The site on Incilarin A from Haliotis poses a problem of mixed chemistry. Tryptophan, alanine and leucine side chains offer nonpolar surface, but they lie among acidic and basic residues, so a binder must cover the former without stranding the charges of the latter. All structures and binding effects described here come from computational prediction, not from measurement.

Target sequence: MKYIVLIEIYIVYLSRAQVFGDCLDEWTSYAGSCYALVDAPETWAGAAEICERFGGYLVEITSSDENDFVKRFVKARGNANVWTGGSDLLSAGHWRWLYSRDIITYFEWASGEPEMVSTDRCIQLWSEKAFSWDDTPCDDENAFVCETGTDGPDIVG

The starting design is an 86-residue helical minibinder: SLVEEIIKAIEEAEDAYGKGDKELAEKLEDKLYKLLEELEAKGKGDSDGIDDLKRIREKLESVNINPEYGVVFKYMVDQYIREFSQ

A model of the two together, with the target as the first chain:
């Protein structure tokens, strides 16, 4: 629902003035970051732009502890596949996070993944495989998780 | 200048993408990526550096290139603006 998304964007802008360590009301805190699931189908590029408008970025999963949290978080909220911020768009087979531009070193690929198919350039959490990781076409439409730091995404109020 | 090379590369990538020349568009996107990394490597310049980055950001917003690469390039430039503002 486009109206619901616009209301959420407005609430985020009004609530940006937060004290240290607090997440916005609709965001869930974990280990110094804030997370929100958007259960609306979007392409990878569309999802990234929506997270940016919320003041965040597509989730970047950099440890097994964070991965376990994110999997529980998304499983509790539905069974759609979920975009992360990971892709190999700049160099095939070389995975990077979109926001940090860091090379990805922690992975939880589903069995048999990644398949080195030239069209499968974006990382999703694959609900049928317990939200383990899969490379898939970036123009598929998935739900997605946005992440911000608990000190605020770009602005500390 | 490097900024003018970047603007030209964006325009060339838009033209190739609009023609449906996927191989050329990919080569131009790779060239644009390398130019943007070169811009970051030069680091903070004079006070005009942020204005140049904003000009690049506006150009990226105004063109029709491959959406996935367009998002990647916008995120790179936005990060450079944050770094140069510190």
């Amino acid at each position: 629902m486009k109206y619901i998304v616009l209301i959420e964007i407005y609430i985020v802008y009004l609530s940006r003035a937060q004290v240290f360590g607090d997440c916005l009301d609709e965001w869930t805190s974990y280990a110094g970051s804030c997370y929100a699931l958007v259960d609306a189908p979007e392409t990878w590029a569309g999802a990234a732009e929506i997270c940016e408008r919320f003041g965040g970025y597509l989730v970047e999963i950099t440890s097994s502890d964070e991965n376990d949290f994110v999997k529980r978080f998304v499983k509790a909220r539905g069974n759609a596949n979920v975009w992360t911020g990971g892709s190999d768009l700049l160099s095939a087979g070389h995975w990077r996070w979109l926001y940090s531009r860091d090379i990805i070193t922690y992975f939880e690929w589903a069995s048999g993944e990644p398949e080195m198919v030239s069209t499968d350039r974006c990382i999703q959490l694959w609900s049928e495989k317990a939200f383990s990781w899969d490379d898939t076409p970036c123009d598929d439409e998935n739900a997605f998780v946005c992440e911000t730091g608990t000190d605020g995404p770009d602005i500390v109020g | 200048s490097l900024v003018e090379e970047i603007i030209k590369a964006i325009e060339e990538a838009e033209d190739a993408y609009g023609k449906g020349d996927k191989e050329l568009a990919e080569k131009l996107e790779d060239k644009l990526y390398k130019l943007l990394e070169e811009l970051e490597a030069k680091g903070k310049g004079d006070s005009d550096g942020i204005d140049d980055l904003k000009r690049i950001r506006e150009k990226l917003e105004s063109v029709n290139i491959n959406p996935e690469y367009g998002v990647v390039f916008k995120y790179m430039v936005d990060q450079y603006i944050r770094e140069f503002s510190q």

The binder meets the target mainly through helix 4, with support from helices 2 and 3. Each candidate is made from, and compared with, the working design, which is the best so far and initially the starting design.

## Candidate 1: D78T

Binder D78, in helix 4, lies near the like-charged target E52. With D78T, predicted binding is about the same, and the edit is not kept. Threonine makes no stable target contact, and the repulsion it removes appears to matter little.

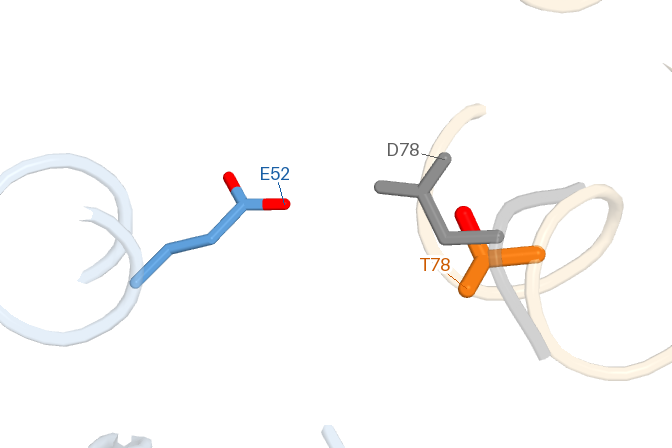
D78T near target E52, with the old side chain gray, the new one orange and target residues blue, as in all close-ups. Each close-up shows one of several predicted models, with close polar atoms joined by dashes; the text goes by what most predictions agree on, which may be fewer bonds.

## Candidate 2: Q79V

Q79V replaces a helix 4 glutamine that hydrogen-bonds to target R101. The candidate ranks about level and is set aside. Valine packs against R101 instead, suggesting that nonpolar contact can substitute for the hydrogen bond.

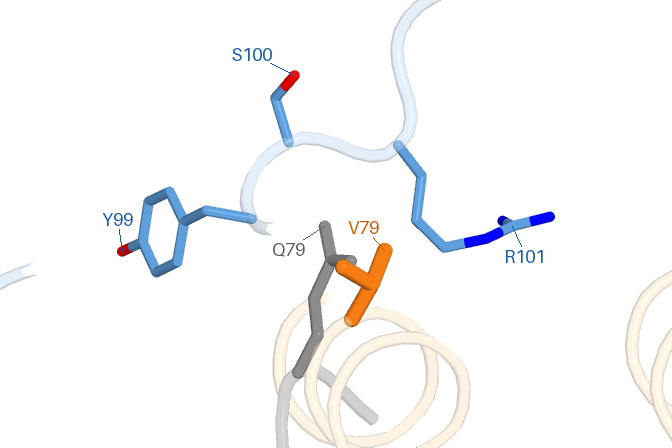
Q79V with target Y99, S100 and R101.

## Candidate 3: R82G and E83D

In helix 4, binder R82 rests against target Y99, while E83 has no lasting contact. R82G with E83D performs comparably in silico and is not adopted. Neither new residue engages the target, so the Y99 contact seems dispensable.

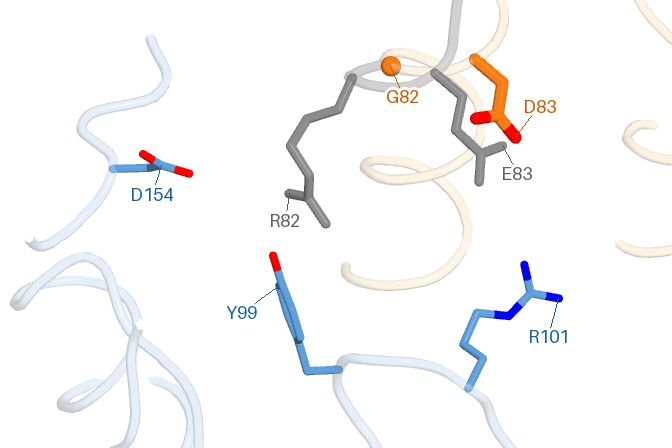
R82G and E83D with target Y99, R101 and D154.

## Candidate 4: E4D and A25T

E4D in helix 1 and A25T in helix 2 alter residues without persistent target contacts. This candidate is predicted to bind better and becomes the working design. The new residues also stay clear of the target, so contacts do not explain the gain, and neither edit can be credited alone.

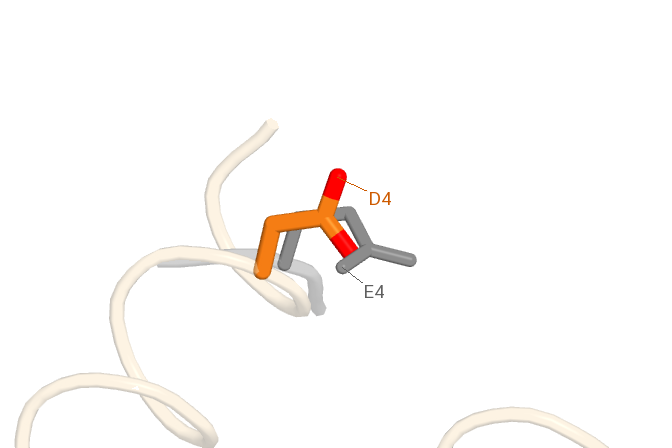
E4D, with no target residue close enough to be drawn.

## Candidate 5: Y33L and V72I

Binder Y33, in helix 2, lies against target L90, and V72, in helix 4, against W44, L90 and L98. Together, Y33L and V72I leave predicted binding essentially unchanged and are dropped. Leucine retains L90, while isoleucine keeps valine's partners and adds L89. Both remain hydrophobic, which probably explains the tolerance.

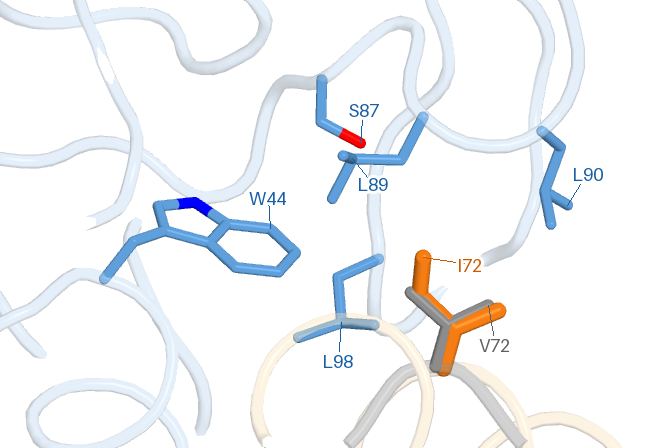
V72I with target W44, S87, L89, L90 and L98.

## Candidate 6: E68H

Binder E68, in helix 4, packs against target W44, L89 and C138. E68H outperforms the working design in silico and is carried forward. Histidine contacts W44, A45, C138 and D139, hydrogen-bonding to D139 and to the backbones of A45 and C138. A hydrogen-bond donor likely suits this acidic neighborhood better than a carboxylate does.

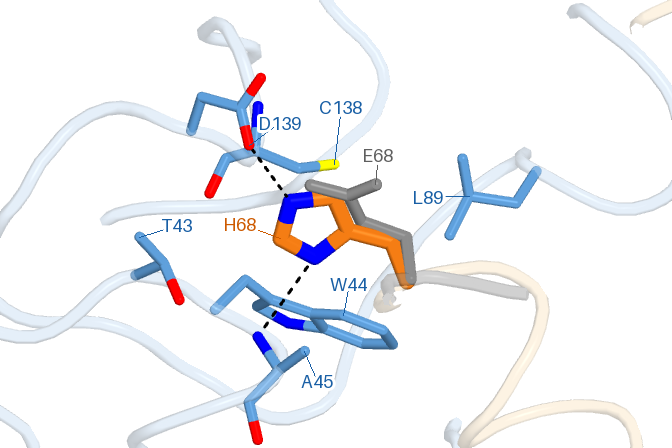
E68H with target T43, W44, A45, L89, C138 and D139.

## Candidate 7: F73K

Binder F73, in helix 4, only grazes target L90. F73K is far less likely to bind, by the model, and is rejected. No reliable bound arrangement emerges. So slight a contact hardly explains this, but the phenylalanine may support the binder's own fold.

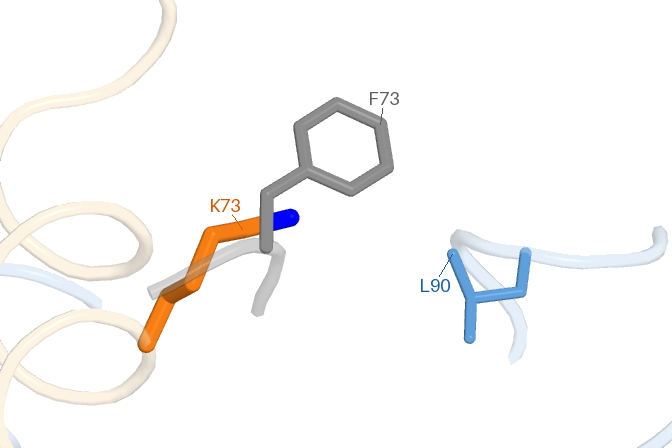
F73K near target L90, with the variant laid onto the earlier design's pose.

## Candidate 8: Y69D and M76L

In helix 4, binder Y69 packs against target L89 and hydrogen-bonds to its backbone, while M76 contacts R101. Y69D with M76L ranks far worse and is discarded. The model cannot place the binder with confidence. A short, charged aspartate is plausibly a poor substitute for tyrosine against leucine, although M76L may contribute.

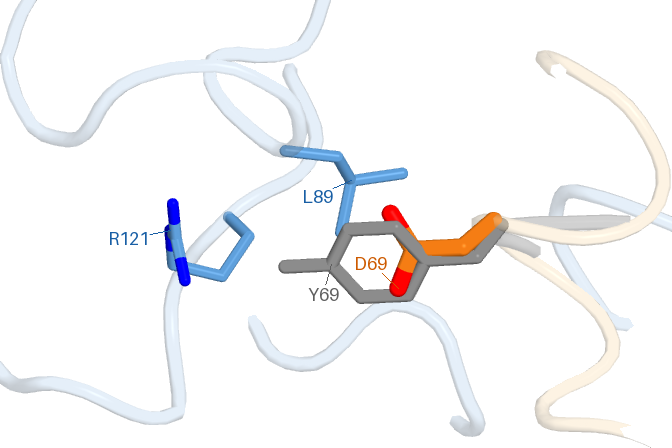
Y69D near target L89 and R121, with the variant laid onto the earlier design's pose.

## Candidate 9: E40M and V71R

Binder E40, in helix 2, brushes target R101, and V71, in helix 4, sits against A45, E49 and L98. The combination of E40M and V71R is predicted to impair binding severely and is not kept. No dependable complex is obtained. Arginine may be too large for the space valine fills, but its effect is not isolated.

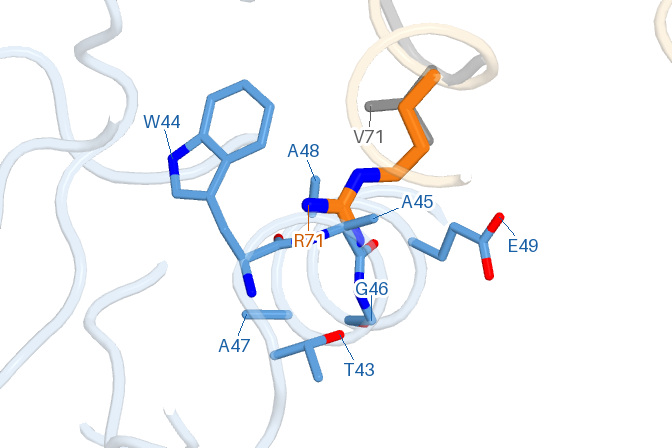
V71R with target T43 through E49, with the variant laid onto the earlier design's pose.

## Candidate 10: E40A and Q79Y

Binder E40 has only marginal contact with target R101, whereas Q79 both packs against it and hydrogen-bonds to it. With E40A and Q79Y, the candidate is more likely to bind, by the model, and becomes the working design. A40 makes no stable contact, Y79 lies against R101, and binder Y75 regains a hydrogen bond to the target A48 backbone. An aromatic ring may offer arginine a broader surface than glutamine or valine does, though either edit could be responsible.

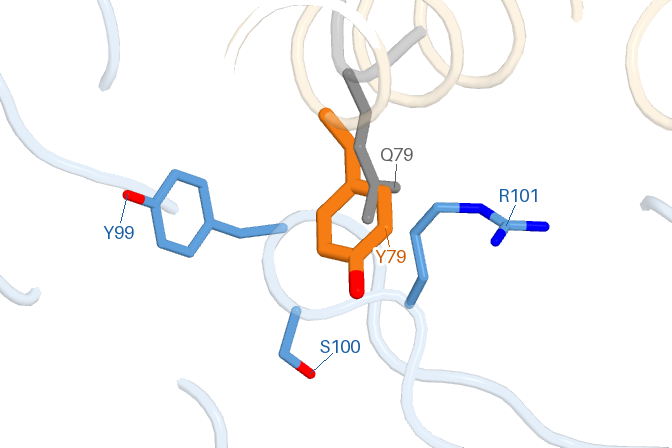
Q79Y with target Y99, S100 and R101.

## Candidate 11: Y33L and V71F

Y33L alters the binder's contact with target L90, and V71F its contact with A45, E49 and L98. The candidate underperforms by a wide margin in silico and is dropped. L33 still touches L90, but F71 now meets A48, E49 and E52. Binder V72 loses L98, and binder K74 loses its salt bridge to E49. Since candidate 5 tolerated Y33L, the bulky phenylalanine is the likelier cause.

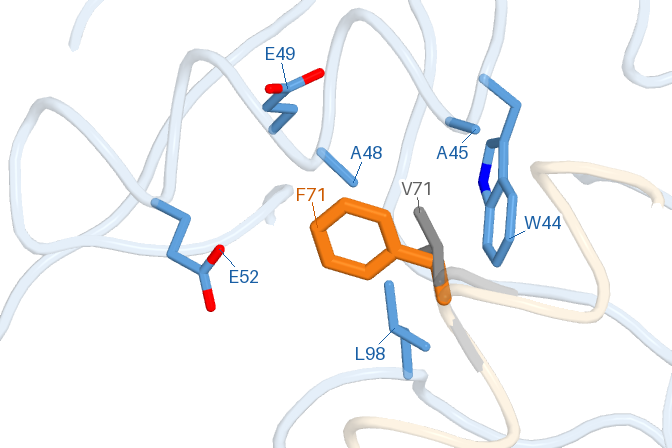
V71F with target W44, A45, A48, E49, E52 and L98.

## Candidate 12: V71Q and R82G

V71Q replaces the same valine against target A45, E49 and L98, while R82G removes the side chain beside Y99. This pair is predicted to bind far worse and is rejected. The binder shifts, Q71 retains only A45, and G82 has no lasting contact. The K74 salt bridge and Y75 hydrogen bond also disappear. Candidate 3 tolerated R82G, which points to the longer, polar glutamine.

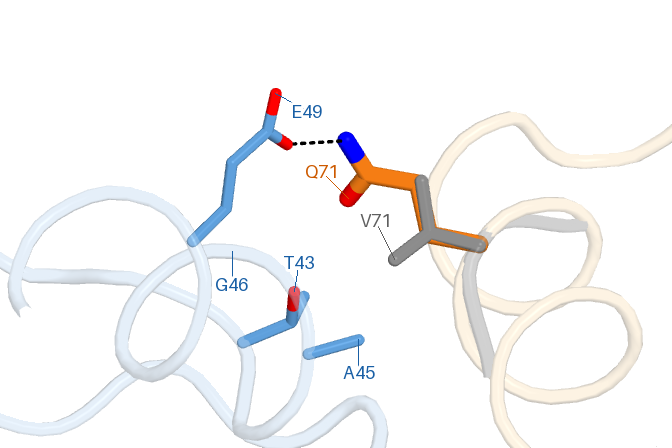
V71Q with target T43, A45, G46 and E49, with the old binder laid onto the new pose.

## Candidate 13: E37R and Y69I

Binder E37, in helix 2, forms a salt bridge with target R101, and Y69 packs and hydrogen-bonds at L89. E37R with Y69I ranks far worse and is not retained. The binder's placement becomes uncertain. Arginine could repel R101, and isoleucine lacks tyrosine's hydroxyl, so either edit may account for the loss.

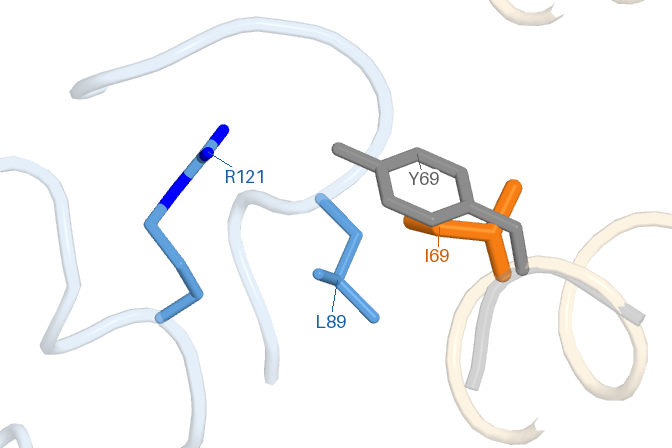
Y69I near target L89 and R121, with the variant laid onto the earlier design's pose.

## Candidate 14: Y75R and Y80K

In helix 4, binder Y75 covers target L98 and Y99 and hydrogen-bonds to the A48 backbone, while Y80 hydrogen-bonds to R101. Y75R with Y80K is about equally likely to bind, by the model, so the working design stands. R75 keeps the packing and bonds to the Y99 backbone instead, and K80 has no stable contact. Arginine's long side chain apparently can stand in for the ring.

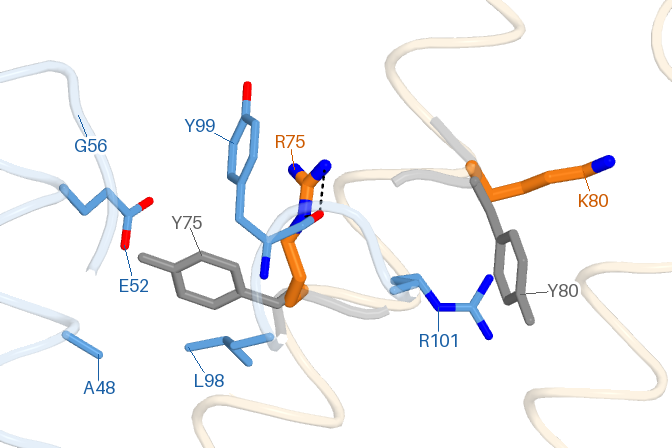
Y75R and Y80K with target A48, E52, G56, L98, Y99 and R101.

## Candidate 15: H68N and V72A

Binder H68 contacts target W44, A45, C138 and D139, and V72 contacts W44, L90 and L98. H68N with V72A ranks much the same and is not adopted. A72 touches only L90, but N68 preserves hydrogen bonds to D139 and the A45 backbone. Those bonds may matter more than the histidine ring itself.

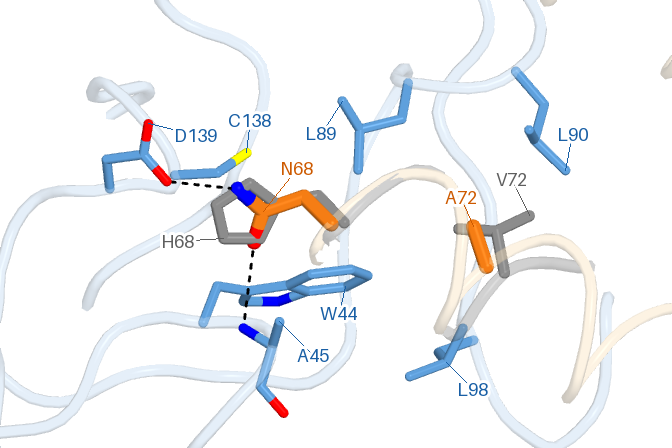
H68N and V72A with target W44, A45, L89, L90, L98, C138 and D139.

## Candidate 16: Y33W and R82K

Binder Y33 and R82 rest against target L90 and Y99, respectively. Y33W with R82K is predicted to bind worse and is discarded. W33 still contacts L90, K82 loses Y99, and binder Y75 loses its bond to A48. Candidate 3 tolerated similar losses, so tryptophan's bulk is a possible, unconfirmed cause.

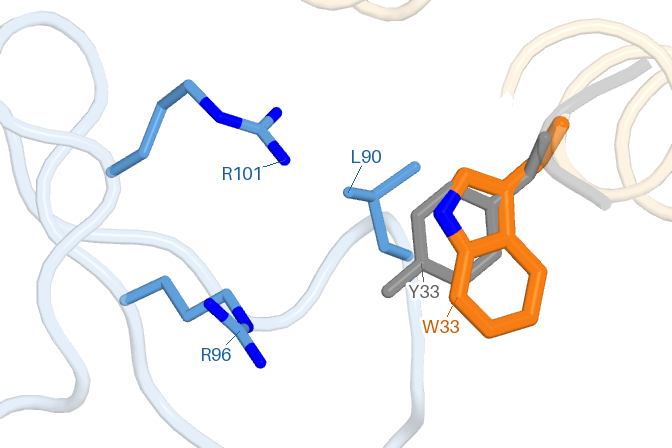
Y33W with target L90, R96 and R101.

## Candidate 17: K54I

Binder K54, in helix 3, has no persistent target contact. K54I makes no appreciable difference to predicted binding and is not kept. Isoleucine likewise stays off the target, consistent with a position outside the interface.

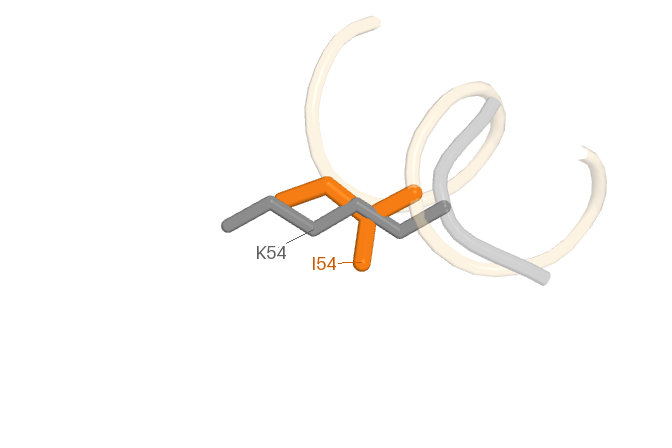
K54I, with no target residue close enough to be drawn.

## The resulting design

The best design overall is candidate 10, carrying E4D, A25T, E40A, E68H and Q79Y. It ranks far better than the starting design, and its interface is predicted with confidence.

Its sequence is: SLVDEIIKAIEEAEDAYGKGDKELTEKLEDKLYKLLEELAAKGKGDSDGIDDLKRIREKLESVNINPHYGVVFKYMVDYYIREFSQ

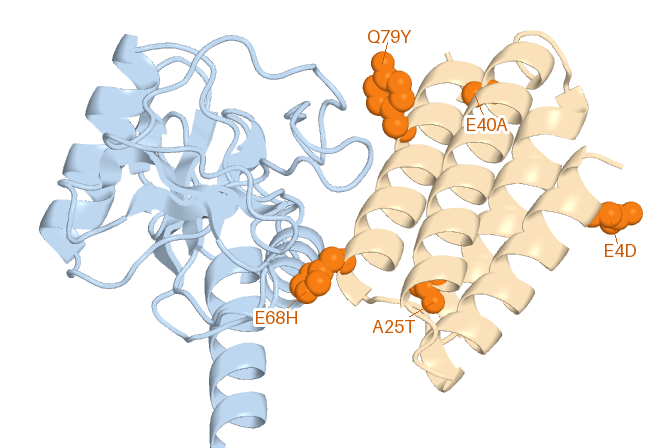
The whole final complex, with the target pale blue, the binder pale orange and side chains that differ from the start as orange spheres.

## What the predictions favor

The predictions favor an interface carried by binder helix 4. Position 68 suits a hydrogen-bond donor, histidine or apparently asparagine, facing target D139 and the A45 backbone. Position 71 appears to need a compact hydrophobic side chain against target A45, E49 and L98. Tyrosine at 69, against target L89, and phenylalanine at 73 are best retained, although the evidence for 69 comes only from paired edits.

Binder position 72 accepts alanine, valine or isoleucine, and 75 accepts tyrosine or arginine over target L98 and Y99. Tyrosine at 79, against target R101, is favored together with alanine at 40. Salt bridges from binder E37, R57 and K74 to target R101, E52 and E49, respectively, complete the interface, though none is tested alone. Binder positions 54, 78 and 82 seem permissive.

The predictions argue against larger or polar side chains at binder position 71, lysine at 73 and, less certainly, loss of tyrosine at 69, positive charge at 37 and tryptophan at 33.